The target is a DUF6966 domain-containing protein from Pseudomonas.

Target sequence: MKDIRKISTTLARTAELLRTFGHPQWVDRLEECSLALPQDTAYAFSRLMSLYGGMGSINDVVLYENAKPLLDENNELQGLLSVLHQLCAGSH

Starting antibody Fv, numbered sequentially along each chain: VH: EVQLVESGGGLVKPGGSLKLSCAASGFTISDHAMSWVRQTPEKRLEWVAMILPRSDRSYYPDSVKGRFTISRDNAKNTLYLQMSSLRSEDTAMYYCARIGRFSNLDYWGQGTLVTVSS VL: DIQMTQSPASQSASLGESVTITCLASQTVDNYVAWYQQKPGKSPQLLIYAASKLADGVPSRFSGSGSGTKFSFKISSLQAEDFVSYYCQQLLLSSMTFGGGTKLEIK

The predicted pose of the binder on its target:
Amino acid sequence: MKDIRKISTTLARTAELLRTFGHPQWVDRLEECSLALPQDTAYAFSRLMSLYGGMGSINDVVLYENAKPLLDENNELQGLLSVLHQLCAGSH
Amino acid sequence: EVQLVESGGGLVKPGGSLKLSCAASGFTISDHAMSWVRQTPEKRLEWVAMILPRSDRSYYPDSVKGRFTISRDNAKNTLYLQMSSLRSEDTAMYYCARIGRFSNLDYWGQGTLVTVSS
Amino acid sequence: DIQMTQSPASQSASLGESVTITCLASQTVDNYVAWYQQKPGKSPQLLIYAASKLADGVPSRFSGSGSGTKFSFKISSLQAEDFVSYYCQQLLLSSMTFGGGTKLEIK
């Protein structure tokens, strides 16, 4: 059994960070996954996992301010993405 | 300017059916999650349907699941709510609403009244 | 489902006073809370989103705060048009839930 509430709150925190630093297309995809929970968990997890891996995936996102990569914010983003992946990937 | 205009409400007997429409302008309806929210005579607000952007996936609370269907016609930029097996507790003002950022309901229509009575 | 318990159900106040309305969520909803105003005969209108952010065109006398499970909505320096109804809503999960509403009446 996946922890849907923790997945939903982690999605929300990830989307807020990405919105703050100008990544609306990723935010749209994360919020779509969140709206499908809890009624459509298989769809939500499949859509979410499809964002990882491959060239140009959500793992490749780097947050910038004034052309400078933001250390703390990128560490937070990668931590959130790692937790989210672990919570959703389980026995799929 | 974003506008949502509902229509199709009316008086219907229990067990009956009714189809509501919501004409959207000022934005492309398929780019946004859309919803129907109703307000009962006791002024309680209650979500009754949601449809995802770019897909036909839809979600409902248990109170209407199996009886209500949300859909949209992208060519007409119009959202629908097909209601069947109507009950007296379905009596309400029905609002069409757009789901915005942070999943808020950023634009609402004026509503269309559905009365289910013997 | 996440329940939103809104209080008070009604409140009397005078022009120029301040009022605070509270919503309690039965589970954490992070900051995915919105507040709506509804004038008689009209549809709800968004005032506050993300618990604390003002929607476009909303006067600064309206404010929101909170995260997790407890959320507050405040109107400072009440004006005549503010004596209407207010609703909170949680928006984190697909089963959206509204508070029961607060009717604000002029004393």
């Amino acid at each position: 059994m996946k922890d849907i509430r923790k997945i939903s709150t982690t999605l929300a925190r990830t989307a807020e960070l990405l919105r703050t630093f100008g990544h609306p297309q990723w935010v749209d995809r994360l919020e779509e996954c969140s709206l499908a929970l809890p009624q459509d968990t298989a769809y939500a997890f499949s859509r979410l996992m499809s964002l990882y891996g491959g060239m140009g995936s959500i793992n490749d996102v780097v947050l910038y301010e004034n052309a400078k990569p933001l250390l703390d914010e990128n560490n937070e983003l990668q931590g959130l993405l790692s937790v989210l992946h672990q919570l959703c990937a389980g026995s799929h | 300017e974003v506008q949502l205009v509902e229509s199709g409400g009316g008086l219907v007997k229990p067990g009956g059916s009714l189809k509501l429409s919501c004409a959207a302008s000022g934005f492309t309806i398929s780019d946004h999650a859309m919803s129907w929210v109703r307000q009962t005579p006791e002024k309680r607000l209650e979500w009754v349907a949601m449809i995802l952007p770019r897909s036909d996936r839809s979600y409902y609370p248990d109170s209407v699941k199996g009886r209500f269907t949300i859909s949209r016609d992208n060519a007409k930029n119009t959202l629908y709510l097909q209601m069947s097996s109507l009950r007296s507790e379905d009596t309400a003002m029905y609002y069409c609403a757009r789901i915005g950022r942070f999943s808020n309901l950023d634009y609402w229509g004026q509503g269309t009244l559905v009365t289910v009575s013997s | 489902d996440i329940q939103m318990t809104q209080s008070p159900a009604s409140q009397s106040a005078s022009l120029g006073e301040s009022v605070t309305i509270t919503c309690l969520a039965s589970q954490t909803v992070d900051n995915y809370v919105a507040w709506y105003q509804q004038k008689p005969g009209k549809s709800p209108q968004l005032l506050i989103y993300a618990a604390s952010k003002l929607a476009d065109g909303v006067p600064s006398r309206f404010s929101g705060s909170g995260s997790g499970t407890k959320f507050s909505f405040k109107i400072s320096s009440l004006q005549a048009e503010d004596f209407v109804s207010y609703y909170c809503q949680q928006l984190l999960l697909s089963s959206m839930t509204f508070g029961g509403g607060t009717k604000l009446e002029i004393k």

All structures and outcomes here are computed predictions rather than measurements, and real binding may differ.

Trial 1 pairs VH Y59D with VL L92W. VH Tyr59 in CDR-H2 lies against target Ala36, Gln39 and Asp40, hydrogen bonding to the last. VL Leu92 in CDR-L3 touches target Ser8 and bonds through its backbone to Ser34. Predicted binding with the pair worsens sharply, and the variant cannot be placed reliably. An aspartate may be repelled by target Asp40, though the bulky tryptophan could also contribute.

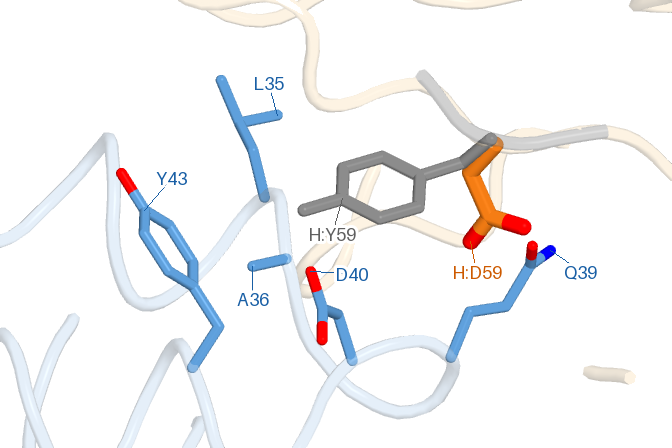
VH Y59D laid onto the earlier pose, with the old side chain gray, the new one orange, and target Leu35, Ala36, Gln39, Asp40 and Tyr43 blue. Here and below, any dashes link polar atoms that lie close in one sampled model; the text follows the consensus of the predictions, so the two can differ.

Trial 2 makes VL Y32H and S94L. VL Tyr32 in CDR-L1 rests on target Ala12, while VL Ser94 in CDR-L3 hydrogen bonds to the backbone of target Leu37. With both in the binder, the prediction is a far poorer design than the running best. No dependable pose emerges, so the smaller ring and the lost serine hydroxyl both remain possible causes.

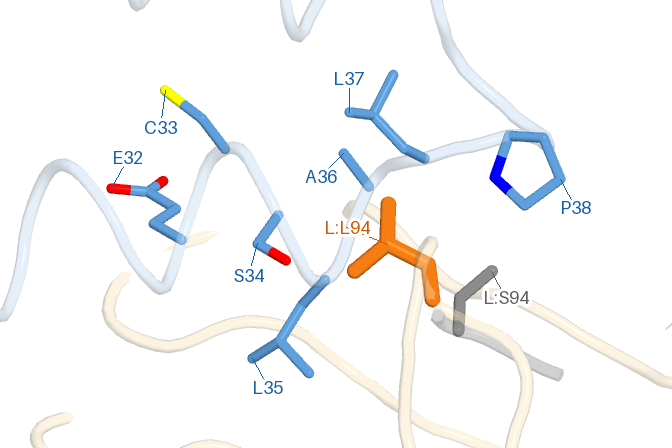
VL S94L laid onto the earlier pose, beside target residues Glu32 through Pro38.

Trial 3 is VH R57G, at a CDR-H2 arginine that forms a salt bridge with target Asp40 and leans on Tyr43. Given this substitution, modelled binding drops steeply. The resulting pose is uncertain, but glycine has no side chain to make either contact and may also loosen the loop.

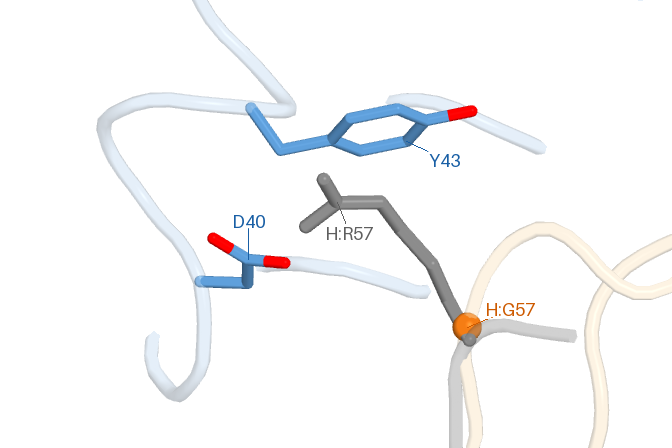
VH R57G with target Asp40 and Tyr43.

Trial 4 combines VH L52N and Y59Q in CDR-H2, where the leucine touches target Leu35 and the tyrosine covers target Ala36, Gln39 and Asp40. The predicted verdict is a badly impaired binder. Its contacts cannot be assigned with confidence. Polar amides are plausibly poor replacements for the nonpolar surfaces of a leucine and an aromatic ring.

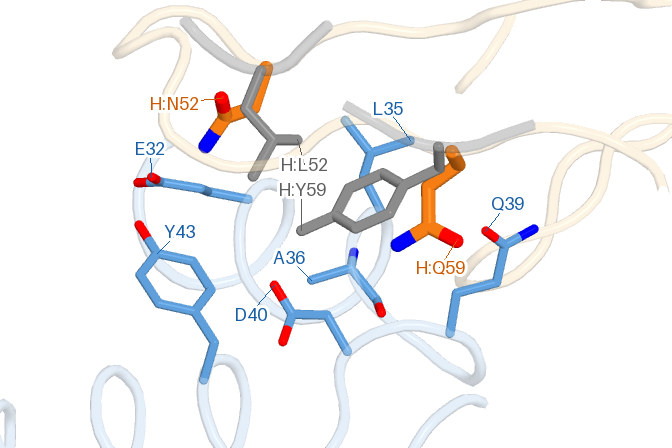
VH L52N and Y59Q laid onto the earlier pose, near target Leu35, Ala36, Gln39 and Asp40.

Trial 5 makes VH F102Y and S103L in CDR-H3. VH Phe102 sits against target Arg19 and bonds through its backbone to Glu31, while VH Ser103 only grazes target Leu35. In a word, the prediction is better, and this becomes the running best. VH Tyr102 stays against target Arg19, and VH Leu103 meets target Glu31 and Leu35. VL Leu91 also reaches target Leu35, while VH Arg101 leaves target Arg19. Fuller burial of the target leucine is a likely benefit, though neither substitution is tested alone.

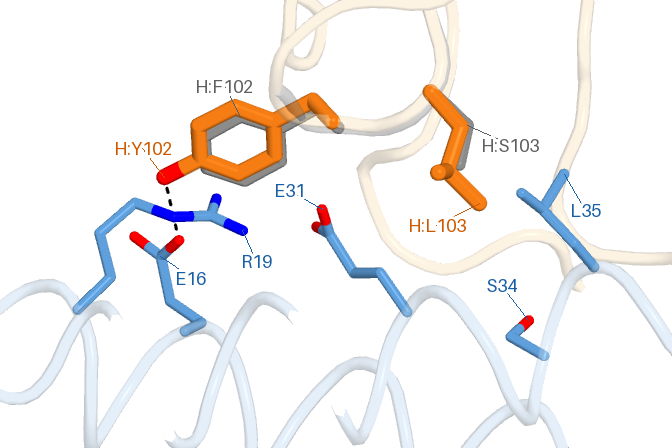
VH F102Y and S103L with target Glu16, Arg19, Glu31, Ser34 and Leu35.

Trial 6 makes VH R101S and D106E, also in CDR-H3. VH Arg101 now just brushes target Glu31, and VH Asp106 has no lasting target contact. Predicted binding with the pair improves, and both are carried forward. VH Ser101 hydrogen bonds to target Arg19, while VH Glu106 stays out of steady contact. Removing a positive charge near that target arginine may outweigh two losses: the VL Leu91 contact with target Leu35 and the VL Leu92 backbone bond to target Ser34.

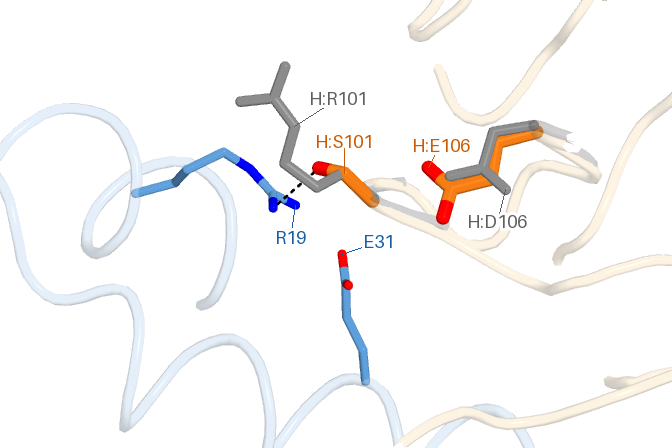
VH R101S and D106E with target Arg19 and Glu31.

Trial 7 pairs VH L103R with VL L91Y. VH Leu103 lies against target Glu31 and Leu35, while VL Leu91 in CDR-L3 has no steady partner. The result is expected to be a poorer binder than the running best. VH Arg103 keeps both contacts and adds target Ser34 and a salt bridge to Glu31, while VL Tyr91 remains unengaged. VL Lys53 gains a salt bridge to target Glu16, but VH Tyr102 loses the hydrogen bonds it has by now formed with target Glu16 and Arg19. That loss may cost more than the new charge pairs return.

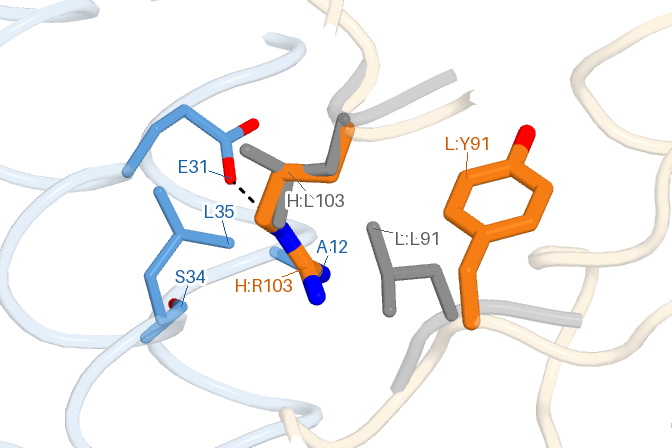
VH L103R and VL L91Y with target Ala12, Glu31, Ser34 and Leu35.

Trial 8 is VL D30E in CDR-L1, where the aspartate scarcely reaches target Thr9, Ala12 and Arg13. Given this substitution, computed binding rises, and the variant becomes the running best. VL Glu30 settles against all three helix residues and forms a salt bridge with target Arg13. Elsewhere, VH Arg57 sits more snugly on target Asp40. One extra methylene apparently brings the same charge within reach of its partner.

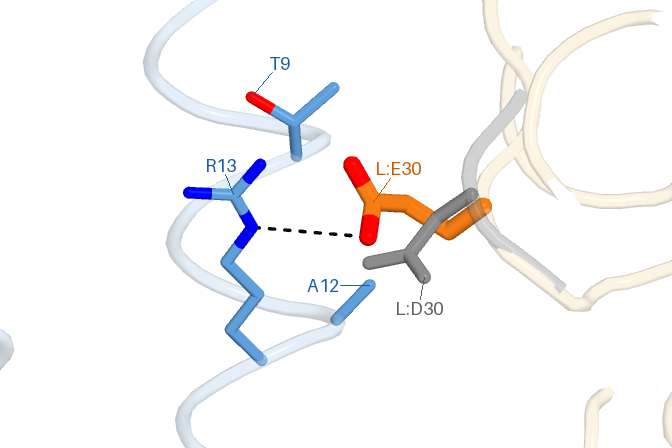
VL D30E with target Thr9, Ala12 and Arg13.

Trial 9 combines VL E30A and L92W. The glutamate holds the contacts just described, and the leucine touches target Ser8 and Thr9, with its backbone again bonded to Ser34. The modelled verdict is an impaired binder. VL Ala30 only skims target Ala12, while VL Trp92 spreads over target Ser8, Leu11, Ala12 and Ser34. The broad ring probably cannot make up for the lost glutamate, and may carry a cost of its own.

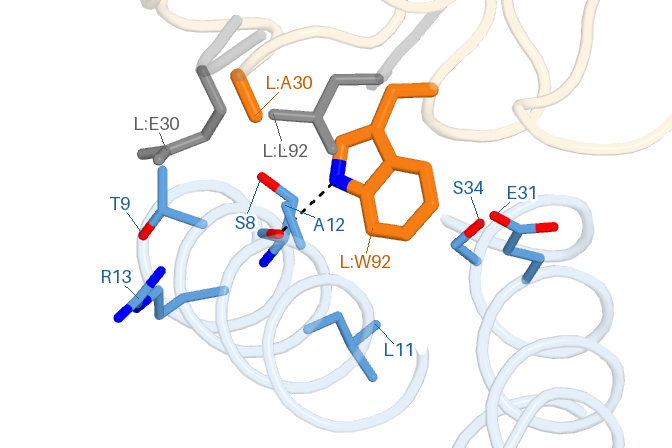
VL E30A and L92W with target Ser8, Thr9, Leu11, Ala12, Arg13 and Ser34.

Trial 10 is VL Y32K. The tyrosine now lies against target Ala12 and Glu31 and hydrogen bonds to the latter. In short, predicted binding is much worse. VL Lys32 keeps only the alanine contact and places its positive charge near target Arg19, while VH Tyr102 loses hold of target Glu16. Repulsion and the missing phenol ring probably both matter.

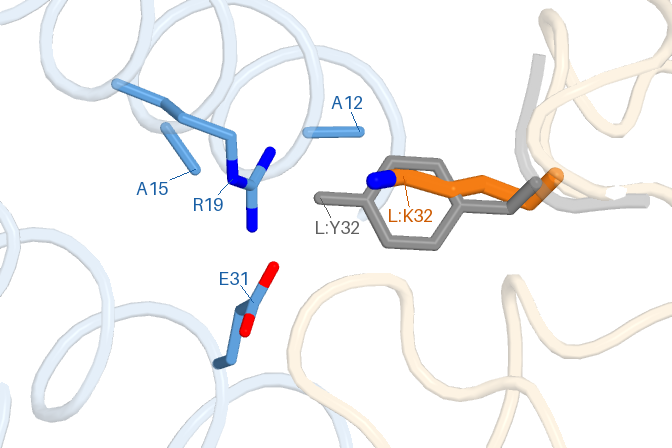
VL Y32K with target Ala12, Ala15, Arg19 and Glu31.

Trial 11 makes VH R57K and Y102E. VH Arg57 pairs with target Asp40 and touches Tyr43, while VH Tyr102 rests on target Glu16 and Arg19 and hydrogen bonds to both. Expected binding with the pair worsens greatly. VH Lys57 preserves the salt bridge and the tyrosine contact. VH Glu102 gains a salt bridge to target Arg19 but sits near the like charge of target Glu16. This patch of mixed charge seems to suit a neutral ring better than an acid.

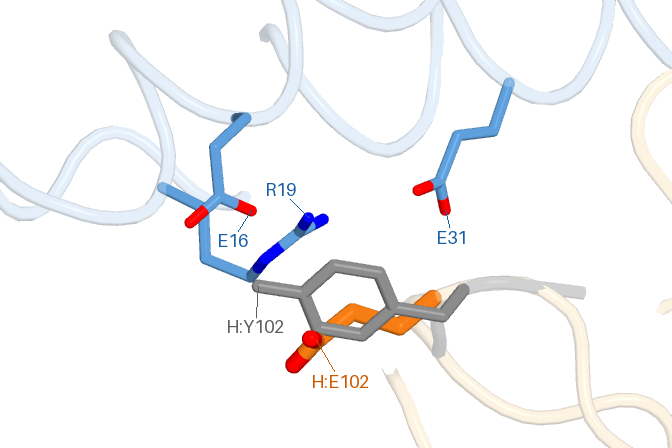
VH Y102E with target Glu16, Arg19 and Glu31.

Trial 12 is VH R57V, again replacing the arginine that engages target Asp40 and Tyr43. With valine in the binder, the prediction is a poorer design than the running best. VH Val57 still touches target Tyr43 but offers Asp40 no charge, so the missing salt bridge is the likely cause.

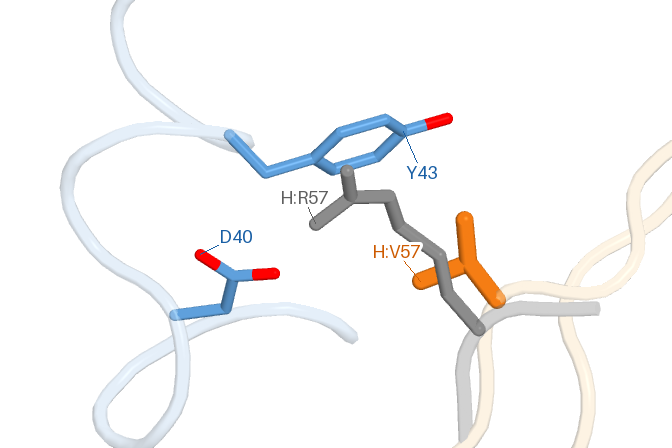
VH R57V with target Asp40 and Tyr43.

Trial 13 pairs VH R57K, facing target Asp40 and Tyr43, with VL L93I, at a CDR-L3 leucine that lightly touches target Ser8. Given these substitutions, predicted binding stays about level, and neither is kept. VH Lys57 retains the salt bridge and the tyrosine contact, and VL Ile93 meets target Pro38. Lysine appears to be an adequate replacement, which points to VH Y102E as the main liability in trial 11.

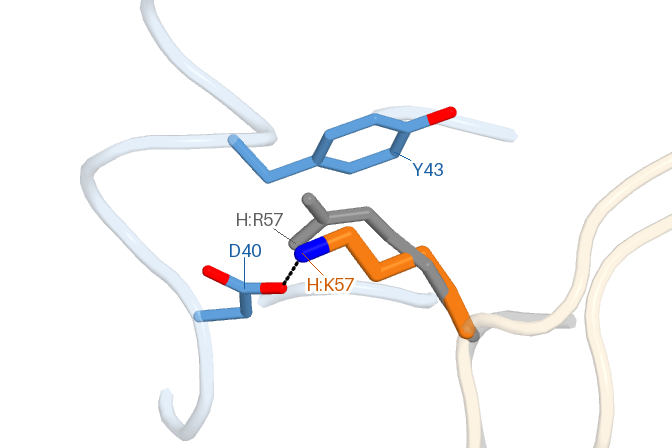
VH R57K with target Asp40 and Tyr43.

Trial 14 combines VH Y59S and VL N31Y. VH Tyr59 still covers target Ala36, Gln39 and Asp40, while VL Asn31 in CDR-L1 grazes target Glu16. The computed verdict is a severely impaired binder. VH Ser59 reaches only target Gln39, and VL Tyr31 finds no stable contact. Serine seems too short to replace the ring or its hydrogen bond, although the VL substitution may share responsibility.

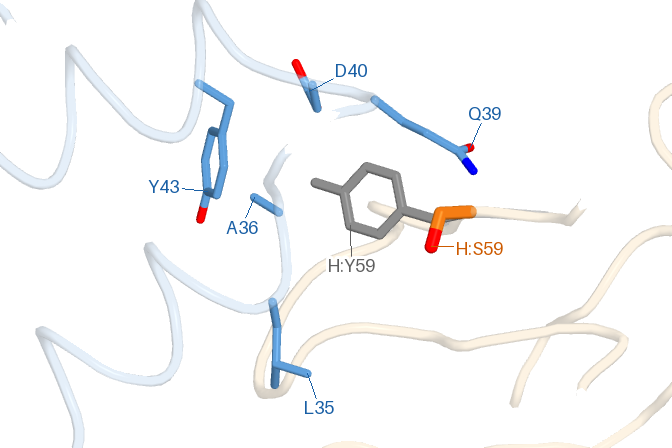
VH Y59S with target Leu35, Ala36, Gln39, Asp40 and Tyr43.

Trial 15 makes VL L91G and S95L in CDR-L3, where neither old residue steadily touches the target. Summed up in a word, the prediction is better, and both enter the running best. VL Leu95 now lies against target Leu35 and VL Leu92 extends to target Ala12, though VL Ser94 loses a hydrogen bond to the target Leu37 backbone. Added nonpolar cover for the target's Leu35 is a plausible reason. VL Gly91 makes no steady contact but may let the loop adjust.

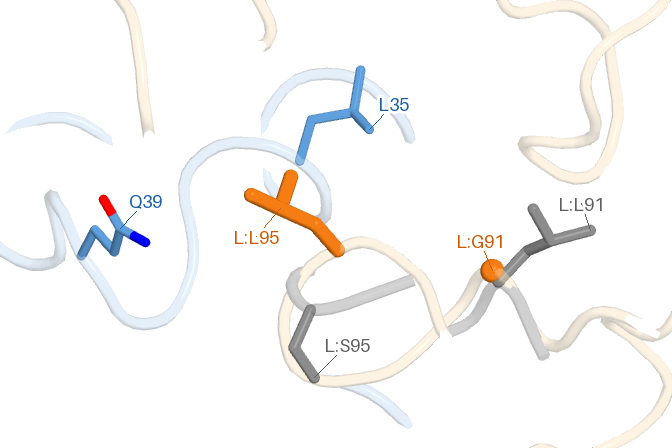
VL L91G and S95L with target Leu35 and Gln39.

Trial 16 makes VH M50R and Y102Q. VH Met50 in CDR-H2 touches target Leu35, and VH Tyr102 spans target Glu16 and Arg19. Modelled binding with the pair worsens. VH Arg50 stays on target Leu35 and hydrogen bonds to its backbone, while VH Gln102 bonds to target Glu16 but loses Arg19. Packing around target Glu31 also thins. The cause could be the lost ring, a charge in a nonpolar cluster, or both.

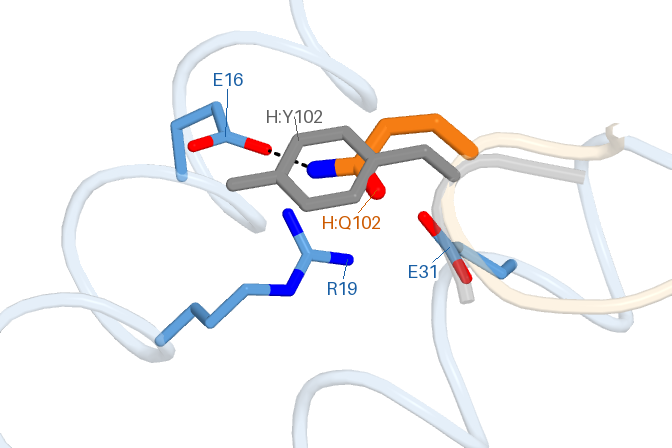
VH Y102Q with target Glu16, Arg19 and Glu31.

Trial 17 is VL T28N, at a CDR-L1 threonine in marginal contact with target Thr9. The variant is predicted to be on par with the running best and is not kept. VL Asn28 merely brushes target Thr9 and Arg13, suggesting that this edge position contributes little with either residue.

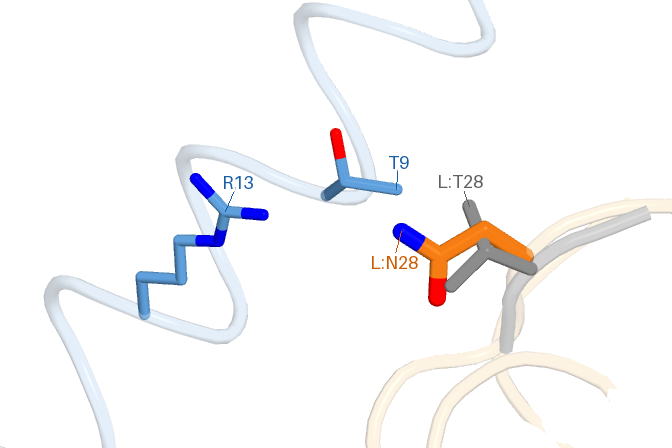
VL T28N with target Thr9 and Arg13.

The overall best is the design from trial 15, predicted to bind far better than the start. It carries VH R101S, F102Y, S103L and D106E, together with VL D30E, L91G and S95L.

Final design: VH: EVQLVESGGGLVKPGGSLKLSCAASGFTISDHAMSWVRQTPEKRLEWVAMILPRSDRSYYPDSVKGRFTISRDNAKNTLYLQMSSLRSEDTAMYYCARIGSYLNLEYWGQGTLVTVSS VL: DIQMTQSPASQSASLGESVTITCLASQTVENYVAWYQQKPGKSPQLLIYAASKLADGVPSRFSGSGSGTKFSFKISSLQAEDFVSYYCQQGLLSLMTFGGGTKLEIK

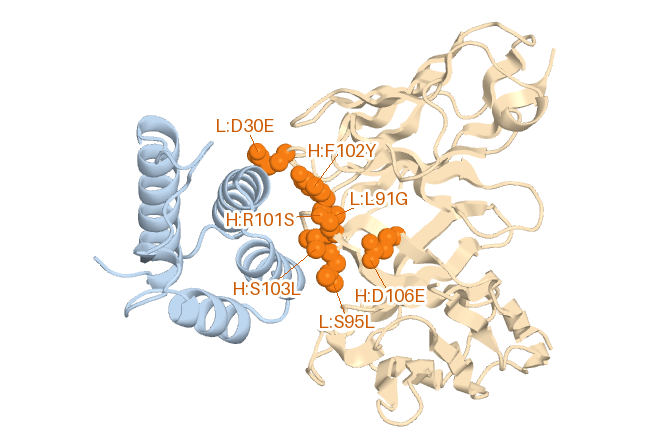
The final complex, with the target pale blue, the binder pale orange and the side chains that differ from the start as orange spheres.

Against this target, the predictions favor a nonpolar cluster surrounded by well-matched polar contacts. VH Met50, Leu52 and Leu103 join VL Leu95 around target Leu35. Tyrosines are preferred at VH 59, over target Ala36, Gln39 and Asp40; at VH 102, across target Glu16 and Arg19; and at VL 32, against target Ala12 and Glu31. Each supplies both a flat surface and hydrogen bonding. The favored charges are a glutamate at VL 30, long enough to reach target Arg13, and an arginine, or probably a lysine, at VH 57 for target Asp40. VH Arg54 pairs with target Glu32 and VL Gln27 bonds to target Arg5, though neither is varied.

The predictions disfavor replacing those tyrosines, removing the charge at VH 57 or VL 30, and placing like charges near target Arg19, Glu16 or Asp40. Arginines introduced into the nonpolar cluster also appear only in poorer designs. Many of these preferences are inferred from paired substitutions, with the most direct evidence at VH 57, VL 30 and VL 32. A new salt bridge is most likely to help when it leaves the neighbouring contacts intact.